# Substitutions in a minibinder against a zinc resistance-associated protein

Target, zinc resistance-associated protein from Hyphomicrobiales: MRKLLLASATIAGLAASTFAGASFAVSAPNAGLPSAAEIQRIQERQSVLLDAHLAGMKAGLKLNDEQAKTWPAFESAIRDAAKSRSDRWTQARERMAQPGERPSPIERMTIMADHIEKSASELRKVIDASKPLYASLDDAQKRDFGPLMREFKPTHRR

Starting binder, 66 residues: GREEFEAVRRFLERALREAERGGDISPEAYYDAYYRYRYFRRNHPLTDEEERRLSELLRRIFAYIP

The predicted pose of the binder on its target:
Amino acid sequence: MRKLLLASATIAGLAASTFAGASFAVSAPNAGLPSAAEIQRIQERQSVLLDAHLAGMKAGLKLNDEQAKTWPAFESAIRDAAKSRSDRWTQARERMAQPGERPSPIERMTIMADHIEKSASELRKVIDASKPLYASLDDAQKRDFGPLMREFKPTHRR
Amino acid sequence: GREEFEAVRRFLERALREAERGGDISPEAYYDAYYRYRYFRRNHPLTDEEERRLSELLRRIFAYIP
């Protein structure tokens, strides 16, 4: 039996019915929002790409044994910055999954300001960890550091 | 209606084009896209096809999260 209903969302709890030529979806509360598992998979893929980029930068600098002693702190700062960005997006997804009202314009501006502030703080930590590595480099390596660093960015990729 | 659906679709496509140009998307821009879609869905039941079209746009926008 076909029920000819045009589903208007006027009353909570009404089930959608199919009718000839169309069917109406019963929407889940978080339809269109990536699941926590999907976000985790994206983050795992980004971690693999980060591994490749760090390995390429290290190889491109051709560090000797003494210079290589400064690499672990540099690498750790890069990885910490990447994790901090990932954690912020996990928190954003959790906020969007909550039932309730859209954040006010002031709350949205606050979220943007917090994002900018945290991104700047993460960059300063990378800079601080880069200083011992950079100071250990010879002139040719110093010329390559900037291009290699730009090719590998703490902000994400395409 | 169809007019309202097309307005939301165009809004999401614009957000996607901006994310593609910048290479990433800000949390505020994603909030705007998601909440625009969520408010529309609450007031307009979607067919399965309409849901797939809007959800695909949101998934593509989400791929630009840093």

The site combines a helical surface of the target, bearing Trp89, Arg95 and Met96, with loops around Gly32 and Arg102. In the starting complex, tyrosines on binder helix 2 cover target Met96, while binder Asp32 forms salt bridges with target Arg102 and Arg108. Binder helix 3 meets target Gly32 and Pro34, and the binder's tail rests on target Trp89.

All structures and effects are computed, and none has experimental confirmation. Each variant is built on and compared with the reference, the best design up to that point.

## Val8Phe

Following Val8Phe, the binder is predicted to bind more tightly. Neither side chain at this helix 1 position makes a lasting target contact, so the effect is probably indirect. The binder shifts: its Tyr30 and Arg59 gain hydrogen bonds to the backbone of target Gly32 and Ala31, respectively, while its Asp32 loses target Arg108. This variant becomes the reference.

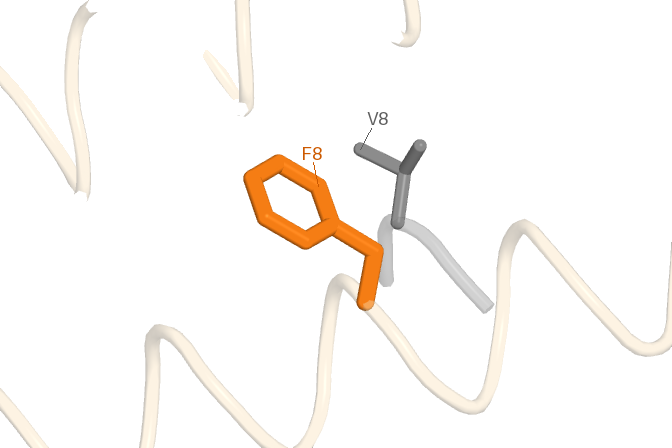
Val8Phe, with no target residue near enough to draw; close-ups show the old side chain in gray, the new in orange and target residues in blue. Throughout, dashed lines are the polar contacts of just the one model drawn; the text follows the consensus of the predictions, so the two can differ.

## Glu20Phe

With Glu20Phe, the target is predicted to be bound far worse than by the reference. The helix 1 glutamate has no stable target contact, and phenylalanine only grazes target His156. In the shifted complex, binder Phe62 leaves target Ala92 and Met96. The new ring apparently finds too little surface to offset this, and Glu20 stays.

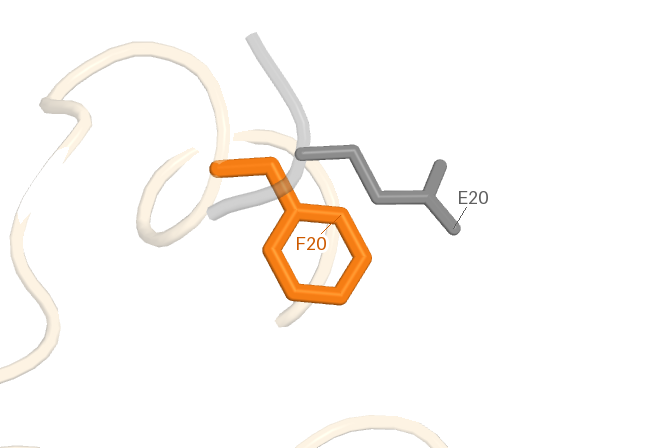
Glu20Phe, with no target residue within drawing range.

## Ser55Ala

For Ser55Ala, the prediction is that binding weakens. The helix 3 serine lies against target Ala31, whereas alanine just brushes target Gly32. Binder Tyr30 also loses its hydrogen bond to that glycine's backbone. A small polar side chain may suit this exposed target loop better, and Ser55 is retained.

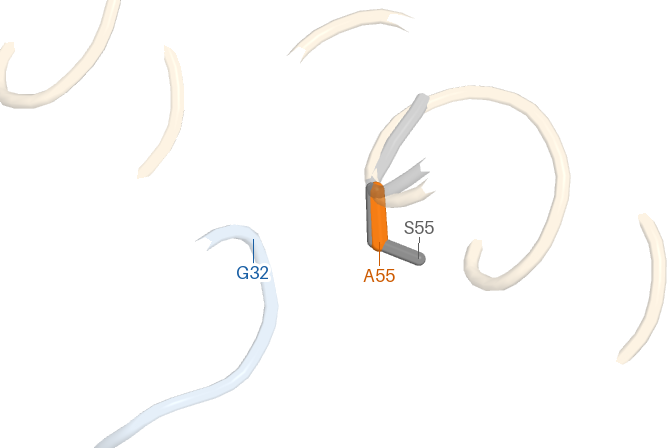
Ser55Ala beside target Gly32, with the old binder superimposed on the new pose.

## Asp24Ser + Ile65Met

After Asp24Ser + Ile65Met, the binder is expected to hold the target more tightly. At loop position 24, aspartate has no persistent contact and serine scarcely reaches target His156. In the tail, methionine keeps isoleucine's packing and backbone hydrogen bond with target Trp89 and adds a backbone hydrogen bond to target Arg85. Its flexibility may help the tail settle, but neither substitution can be credited alone. Both enter the reference.

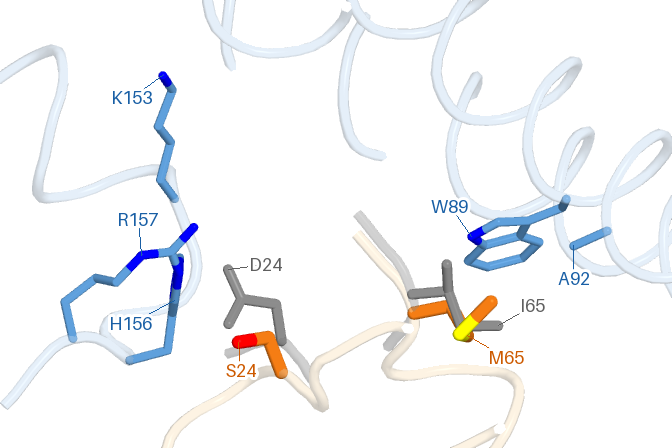
Asp24Ser + Ile65Met, with target Trp89, Ala92, Lys153, His156 and Arg157.

## Glu51Gln

With Glu51Gln, modelled binding is much poorer than for the reference. Removing this helix 3 charge moves the contact from target Ala25 to Ser27. Binder Met65 loses its backbone hydrogen bonds to target Arg85 and Trp89, and binder Arg59 its bond to target Ala31. Glu51 has no salt bridge with the target to lose, so the wider rearrangement is the likelier cause. The glutamate stays.

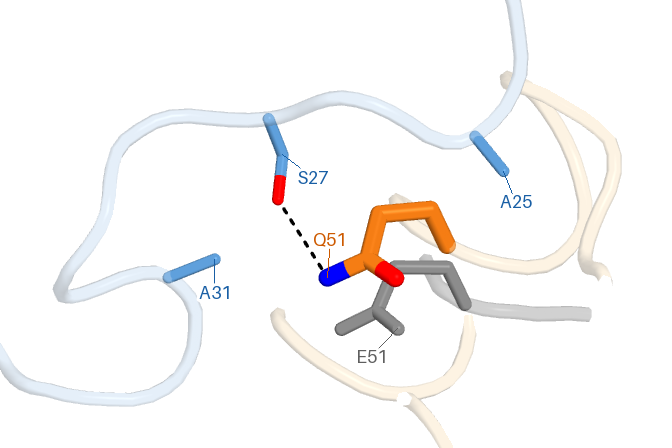
Glu51Gln near target Ala25, Ser27 and Ala31.

## Arg36Ser

For Arg36Ser, predicted binding is about unchanged. The helix 2 arginine only skims target Arg102, and serine is similarly marginal against target Ser8 and Arg102. The position appears peripheral, although the binder moves and its Met65 stops packing against target Trp89. The reference keeps Arg36.

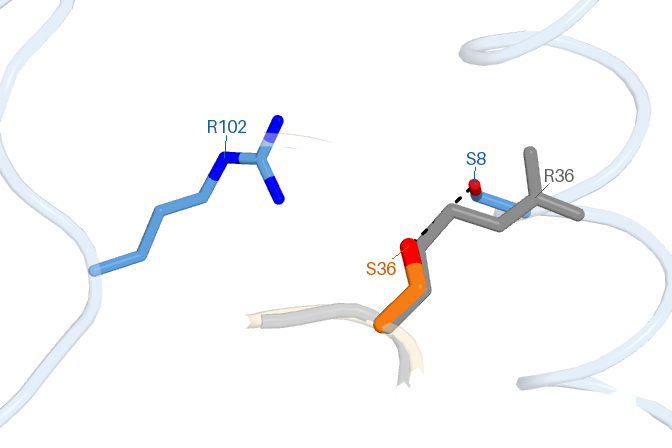
Arg36Ser with target Ser8 and Arg102, the old binder overlaid on the new pose.

## Ser24Leu

Following Ser24Leu, the binder is predicted to bind less tightly. The loop serine's faint contact with target His156 gives way to equally faint ones with target Leu5, Ala9, Ala12 and Arg85, so the larger hydrophobic side chain seems to find no pocket. Binder Met65 comes off target Trp89, but Arg36Ser tolerates that same loss, which leaves the explanation incomplete. Ser24 remains.

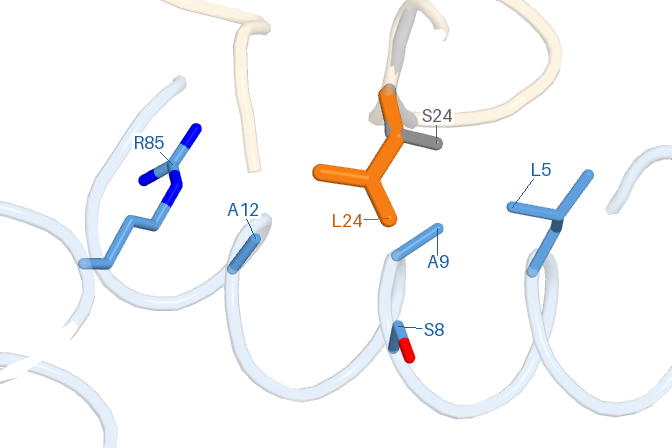
Ser24Leu with target Leu5, Ser8, Ala9, Ala12 and Arg85, the old binder overlaid on the new pose.

## Tyr31Met

With Tyr31Met, the target is expected to be bound better than by the reference. In the middle of helix 2, tyrosine packs against target Arg95, Met96 and Ile111. Methionine keeps Arg95 and Met96 and exchanges Ile111 for Ala92. Binder Ile25 now reaches target Trp89, and binder Pro27 moves from target His115 to Arg88 and Trp89, although binder Asp32 loses target Arg102. A side chain without a hydroxyl may sit more easily on this largely nonpolar patch. Met31 is carried forward.

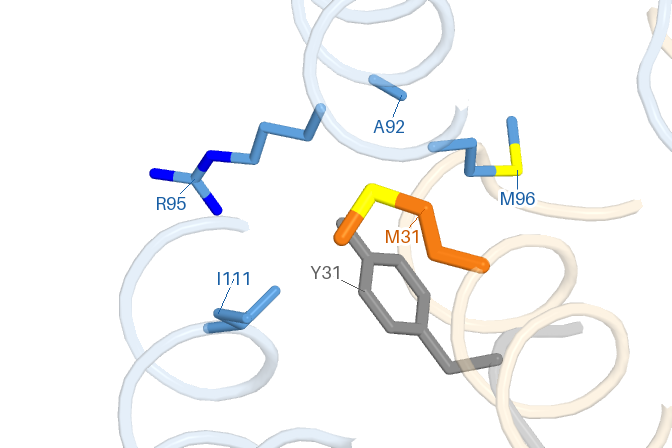
Tyr31Met among target Ala92, Arg95, Met96 and Ile111.

## Pro27Ala

For Pro27Ala, the computed result is stronger binding. Alanine, near the start of helix 2, packs against target Arg88 and Trp89 just as proline does. The gain appears next door, where binder Glu28 forms a salt bridge with target Arg88. Removing the rigid proline ring plausibly lets this end of the helix adjust to make that pair. Ala27 joins the reference.

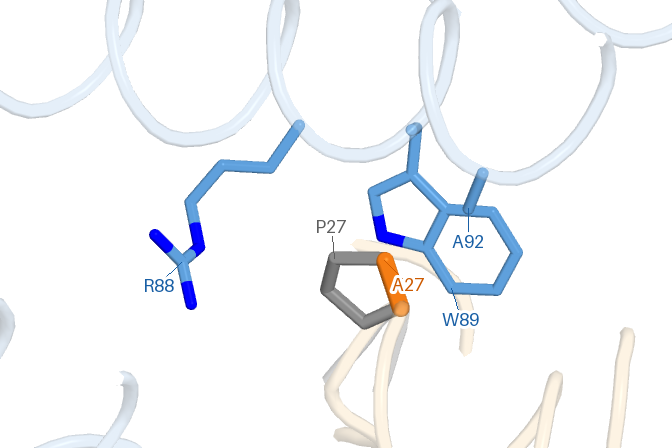
Pro27Ala against target Arg88, Trp89 and Ala92, with the old binder superimposed on the new pose.

## Glu28Asp

After Glu28Asp, the binder is predicted to bind far less tightly. The helix 2 glutamate pairs with target Arg88, lies against target Ile111 and His115, and hydrogen bonds to that histidine. Aspartate, one methylene shorter, replaces all this with a salt bridge to target Arg108. Binder Ile25, Ser26 and Ala27 also lose their respective contacts with target Trp89, His115 and Arg88. Reach evidently matters as well as charge, and Glu28 is kept.

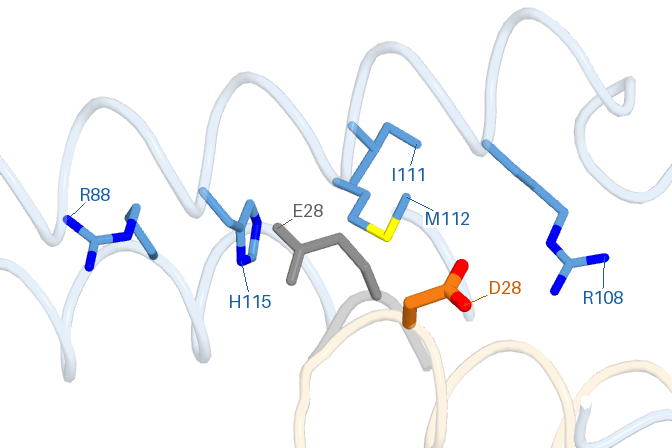
Glu28Asp with target Arg88, Arg108, Ile111, Met112 and His115.

## Leu58Val + Ala63Leu

With Leu58Val + Ala63Leu, the target is predicted to be bound much worse. Both positions lie on helix 3. Valine packs against target Gly32, which Leu58 hardly reaches. Ala63 rests on target His156 and makes a backbone hydrogen bond to target Arg157, whereas leucine meets target Ile42 and Trp89 and bonds through its backbone to target Arg85. Binder residues 25 to 27 again lose contacts. Extra bulk at 63 may displace the binder, but the effects cannot be separated, and neither substitution is adopted.

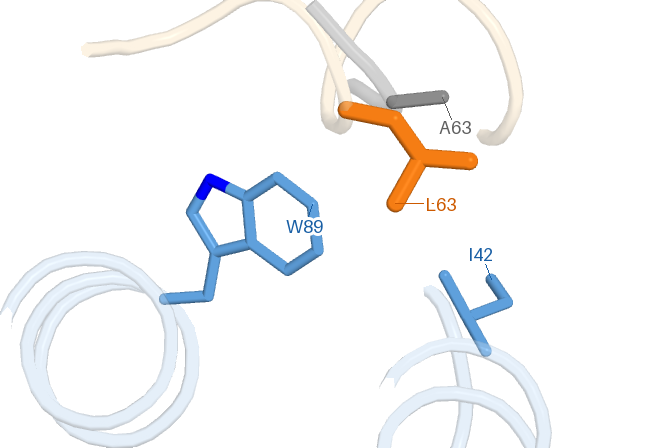
Ala63Leu from the Leu58Val + Ala63Leu variant, with target Ile42 and Trp89 and the old binder overlaid on the new pose.

## Tyr30Ala + Ala63Leu

For Tyr30Ala + Ala63Leu, predicted binding falls sharply. On helix 2, Tyr30 hydrogen bonds to the backbone of target Gly32 and packs against target Pro34, Trp89 and Met96, while alanine holds no contact. Leu63 stays on target His156 and adds target Ile42, with its backbone hydrogen bond moving from target Arg157 to His156. Binder residues 25 to 27 lose contacts here too. The missing ring is a plausible cause, though this pair does not isolate it. The reference stands.

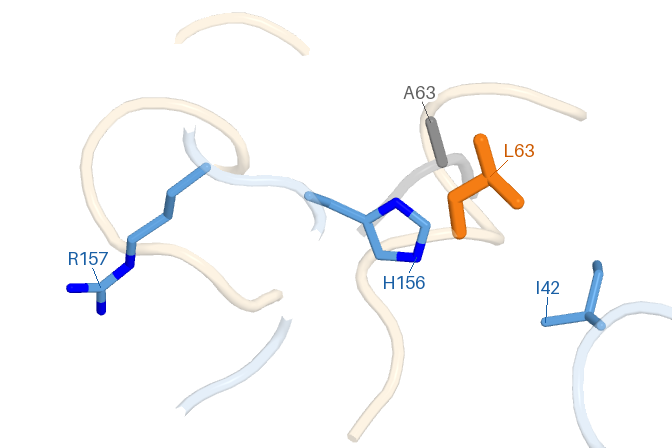
Ala63Leu from the Tyr30Ala + Ala63Leu variant, with target Ile42, His156 and Arg157.

## Glu18Arg

Following Glu18Arg, the binder is expected to bind about as tightly as the reference. Neither residue at this helix 1 position keeps contact with the target. The binder moves without any clear gain or loss elsewhere, consistent with a charge reversal outside the interface. Glu18 is retained.

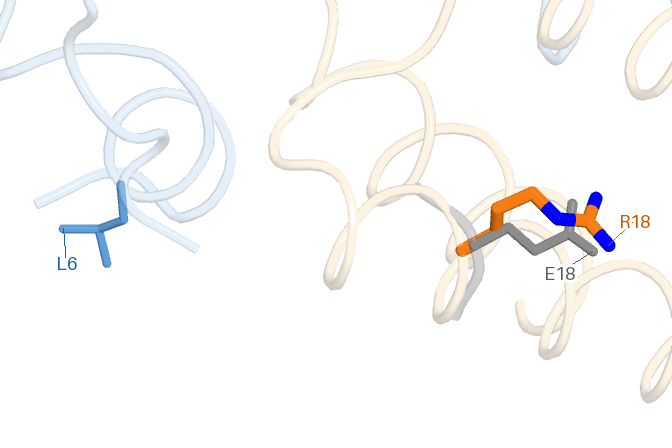
Glu18Arg near target Leu6.

## Met65Leu

With Met65Leu, modelled binding is far weaker than for the reference. By this stage the tail methionine packs against target Ile39, Ile42 and Trp89, with a backbone hydrogen bond to target Arg157. Leucine makes only backbone hydrogen bonds, to target Arg85 and Trp89, and contacts at binder residues 25 to 27 are lost. An unbranched chain may reach into this hydrophobic cluster more readily. Met65 stays.

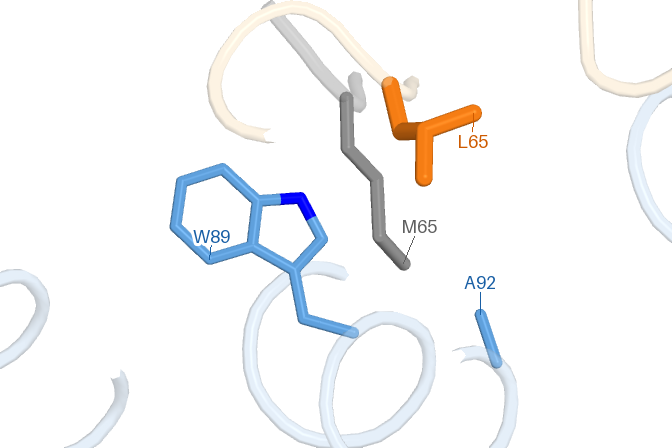
Met65Leu beside target Trp89 and Ala92, with the old binder superimposed on the new pose.

## Phe62Tyr

For Phe62Tyr, the prediction is a large loss of binding. The helix 3 phenylalanine sits among target Pro34, Glu38, Ile39, Ile42 and Trp89. Tyrosine keeps Pro34 and Trp89 but leaves the others for target Arg93, and hydrogen bonds to the Trp89 backbone. Binder residues 25 to 27 lose contacts as well. The hydroxyl probably draws the ring away from the isoleucines, so the new bond comes at the cost of hydrophobic packing. Phe62 is kept.

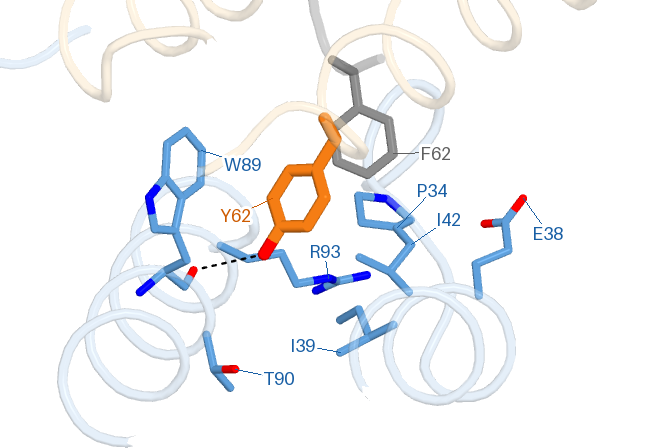
Phe62Tyr with target Pro34, Glu38, Ile39, Ile42, Trp89, Thr90 and Arg93.

## Pro66Asp

After Pro66Asp, the binder is predicted to bind much less tightly. The terminal proline rests on target Trp89. Aspartate instead forms a salt bridge with target Arg85 and a backbone hydrogen bond to target His115, within a different binding arrangement altogether. A charged terminus may favor the basic surface at the expense of the original fit. Pro66 remains.

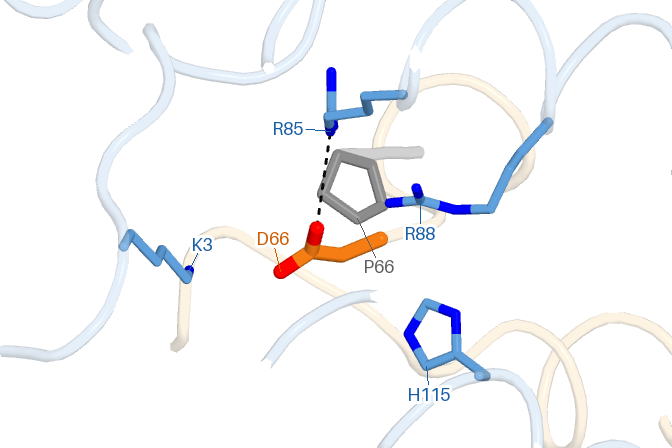
Pro66Asp with target Lys3, Arg85, Arg88 and His115, the old binder overlaid on the new pose.

## Tyr30Ala

With Tyr30Ala alone, the target is expected to be bound far worse than by the reference. The complex cannot be placed reliably, so no new contacts can be assigned. Alanine lacks both the ring that spans target Pro34, Trp89 and Met96 and the hydroxyl that reaches target Gly32. This substitution could therefore account for the earlier paired result without Ala63Leu. Tyr30 is retained.

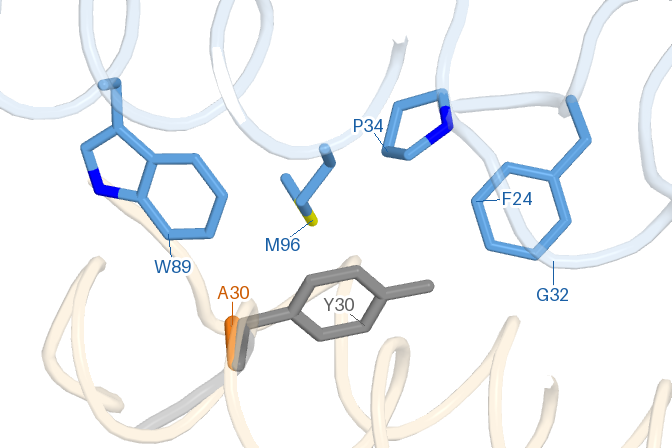
Tyr30Ala overlaid on the earlier design's pose, with target Phe24, Gly32, Pro34, Trp89 and Met96.

## Met31Leu

For Met31Leu, predicted binding holds roughly level. Leucine preserves packing against target Arg95 and Met96 but not Ala92. Binder Tyr35 loses its contact with target Met96 and its hydrogen bond to the Arg95 backbone, at little apparent cost. This patch seems to tolerate a branched nonpolar side chain. The reference keeps Met31.

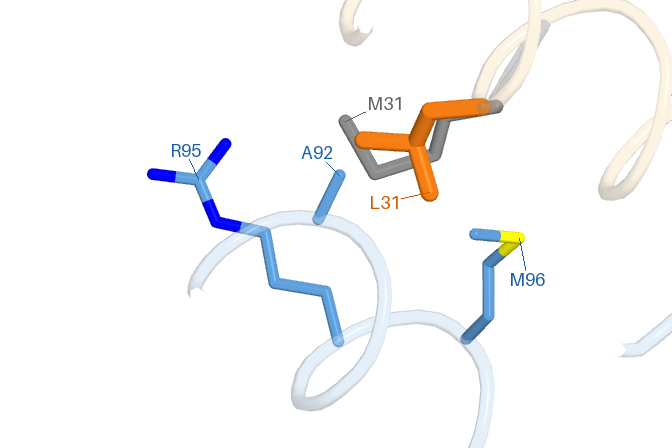
Met31Leu against target Ala92, Arg95 and Met96.

## Met31Phe

Following Met31Phe, the binder is predicted to bind about as tightly as the reference. Phenylalanine keeps target Ala92 and Met96, leaves Arg95, and adds Leu33, Trp89 and Arg93. Binder Tyr34 gains hydrogen bonds to the backbone of target Asn30 and Ala31, while binder Tyr30 loses target Gly32 and Met96, so the changes may cancel. Tolerance of this ring suggests that tyrosine's earlier drawback is its hydroxyl rather than its size, though that comparison uses a different reference. Met31 stays.

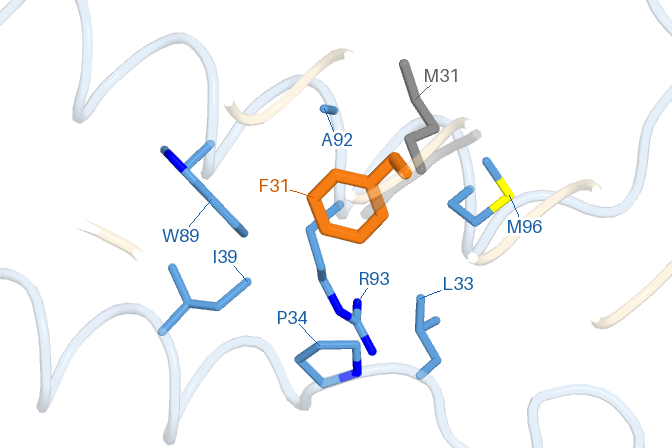
Met31Phe with target Leu33, Pro34, Ile39, Trp89, Ala92, Arg93 and Met96.

## The best design

The best design carries Val8Phe + Asp24Ser + Pro27Ala + Tyr31Met + Ile65Met. It is predicted to bind far better than the starting binder, and its interface is modelled with confidence.

Final binder: GREEFEAFRRFLERALREAERGGSISAEAYMDAYYRYRYFRRNHPLTDEEERRLSELLRRIFAYMP

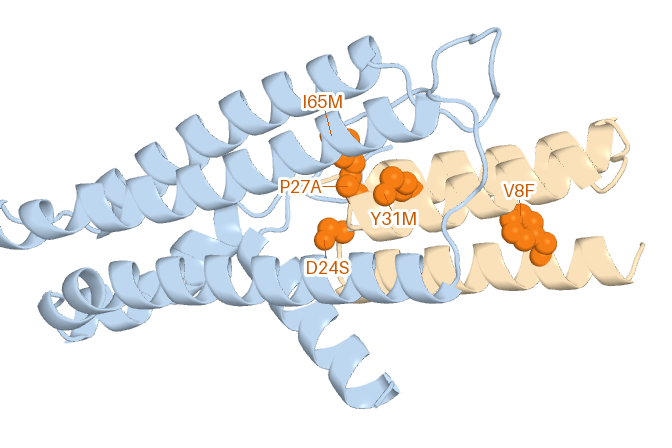
The final complex, with the target in pale blue, the binder in pale orange and side chains that differ from the start as orange spheres.

## What the target wants from a binder

The predictions favor close nonpolar packing around target Trp89 and Met96. Binder Tyr30 spans both and ties down the target's Gly32 loop. Binder position 31 suits a hydrophobic side chain without a hydroxyl, with methionine, leucine and phenylalanine about equal. Facing target Ile39, Ile42 and Trp89, the preferred binder residues are phenylalanine at 62 and unbranched methionine at 65, followed by proline at 66 against the tryptophan.

At the start of helix 2, the predictions favor alanine at 27 and a glutamate at 28, long enough to engage target Arg88 and His115. Binder Asp32 pairs with target Arg108, while binder Tyr34, Tyr35 and Arg38 gather around target Met96 and the neighboring loops, although none of these is tested by substitution. Phe8, Glu20, Glu51 and Ser55 are also preferred in the binder despite little or no direct contact, whereas positions 18 and 36 tolerate the changes tried.

The predictions argue against truncating Tyr30, shortening Glu28, adding a hydroxyl at 62, or placing leucine at 65 or aspartate at 66. Large hydrophobic residues at binder positions 20 and 24 are also disfavored, and leucine at 63 is suspect but never tested alone. Several of the weakest predicted variants gain a salt bridge or hydrogen bond while losing packing, so a new polar contact is best judged by what it displaces.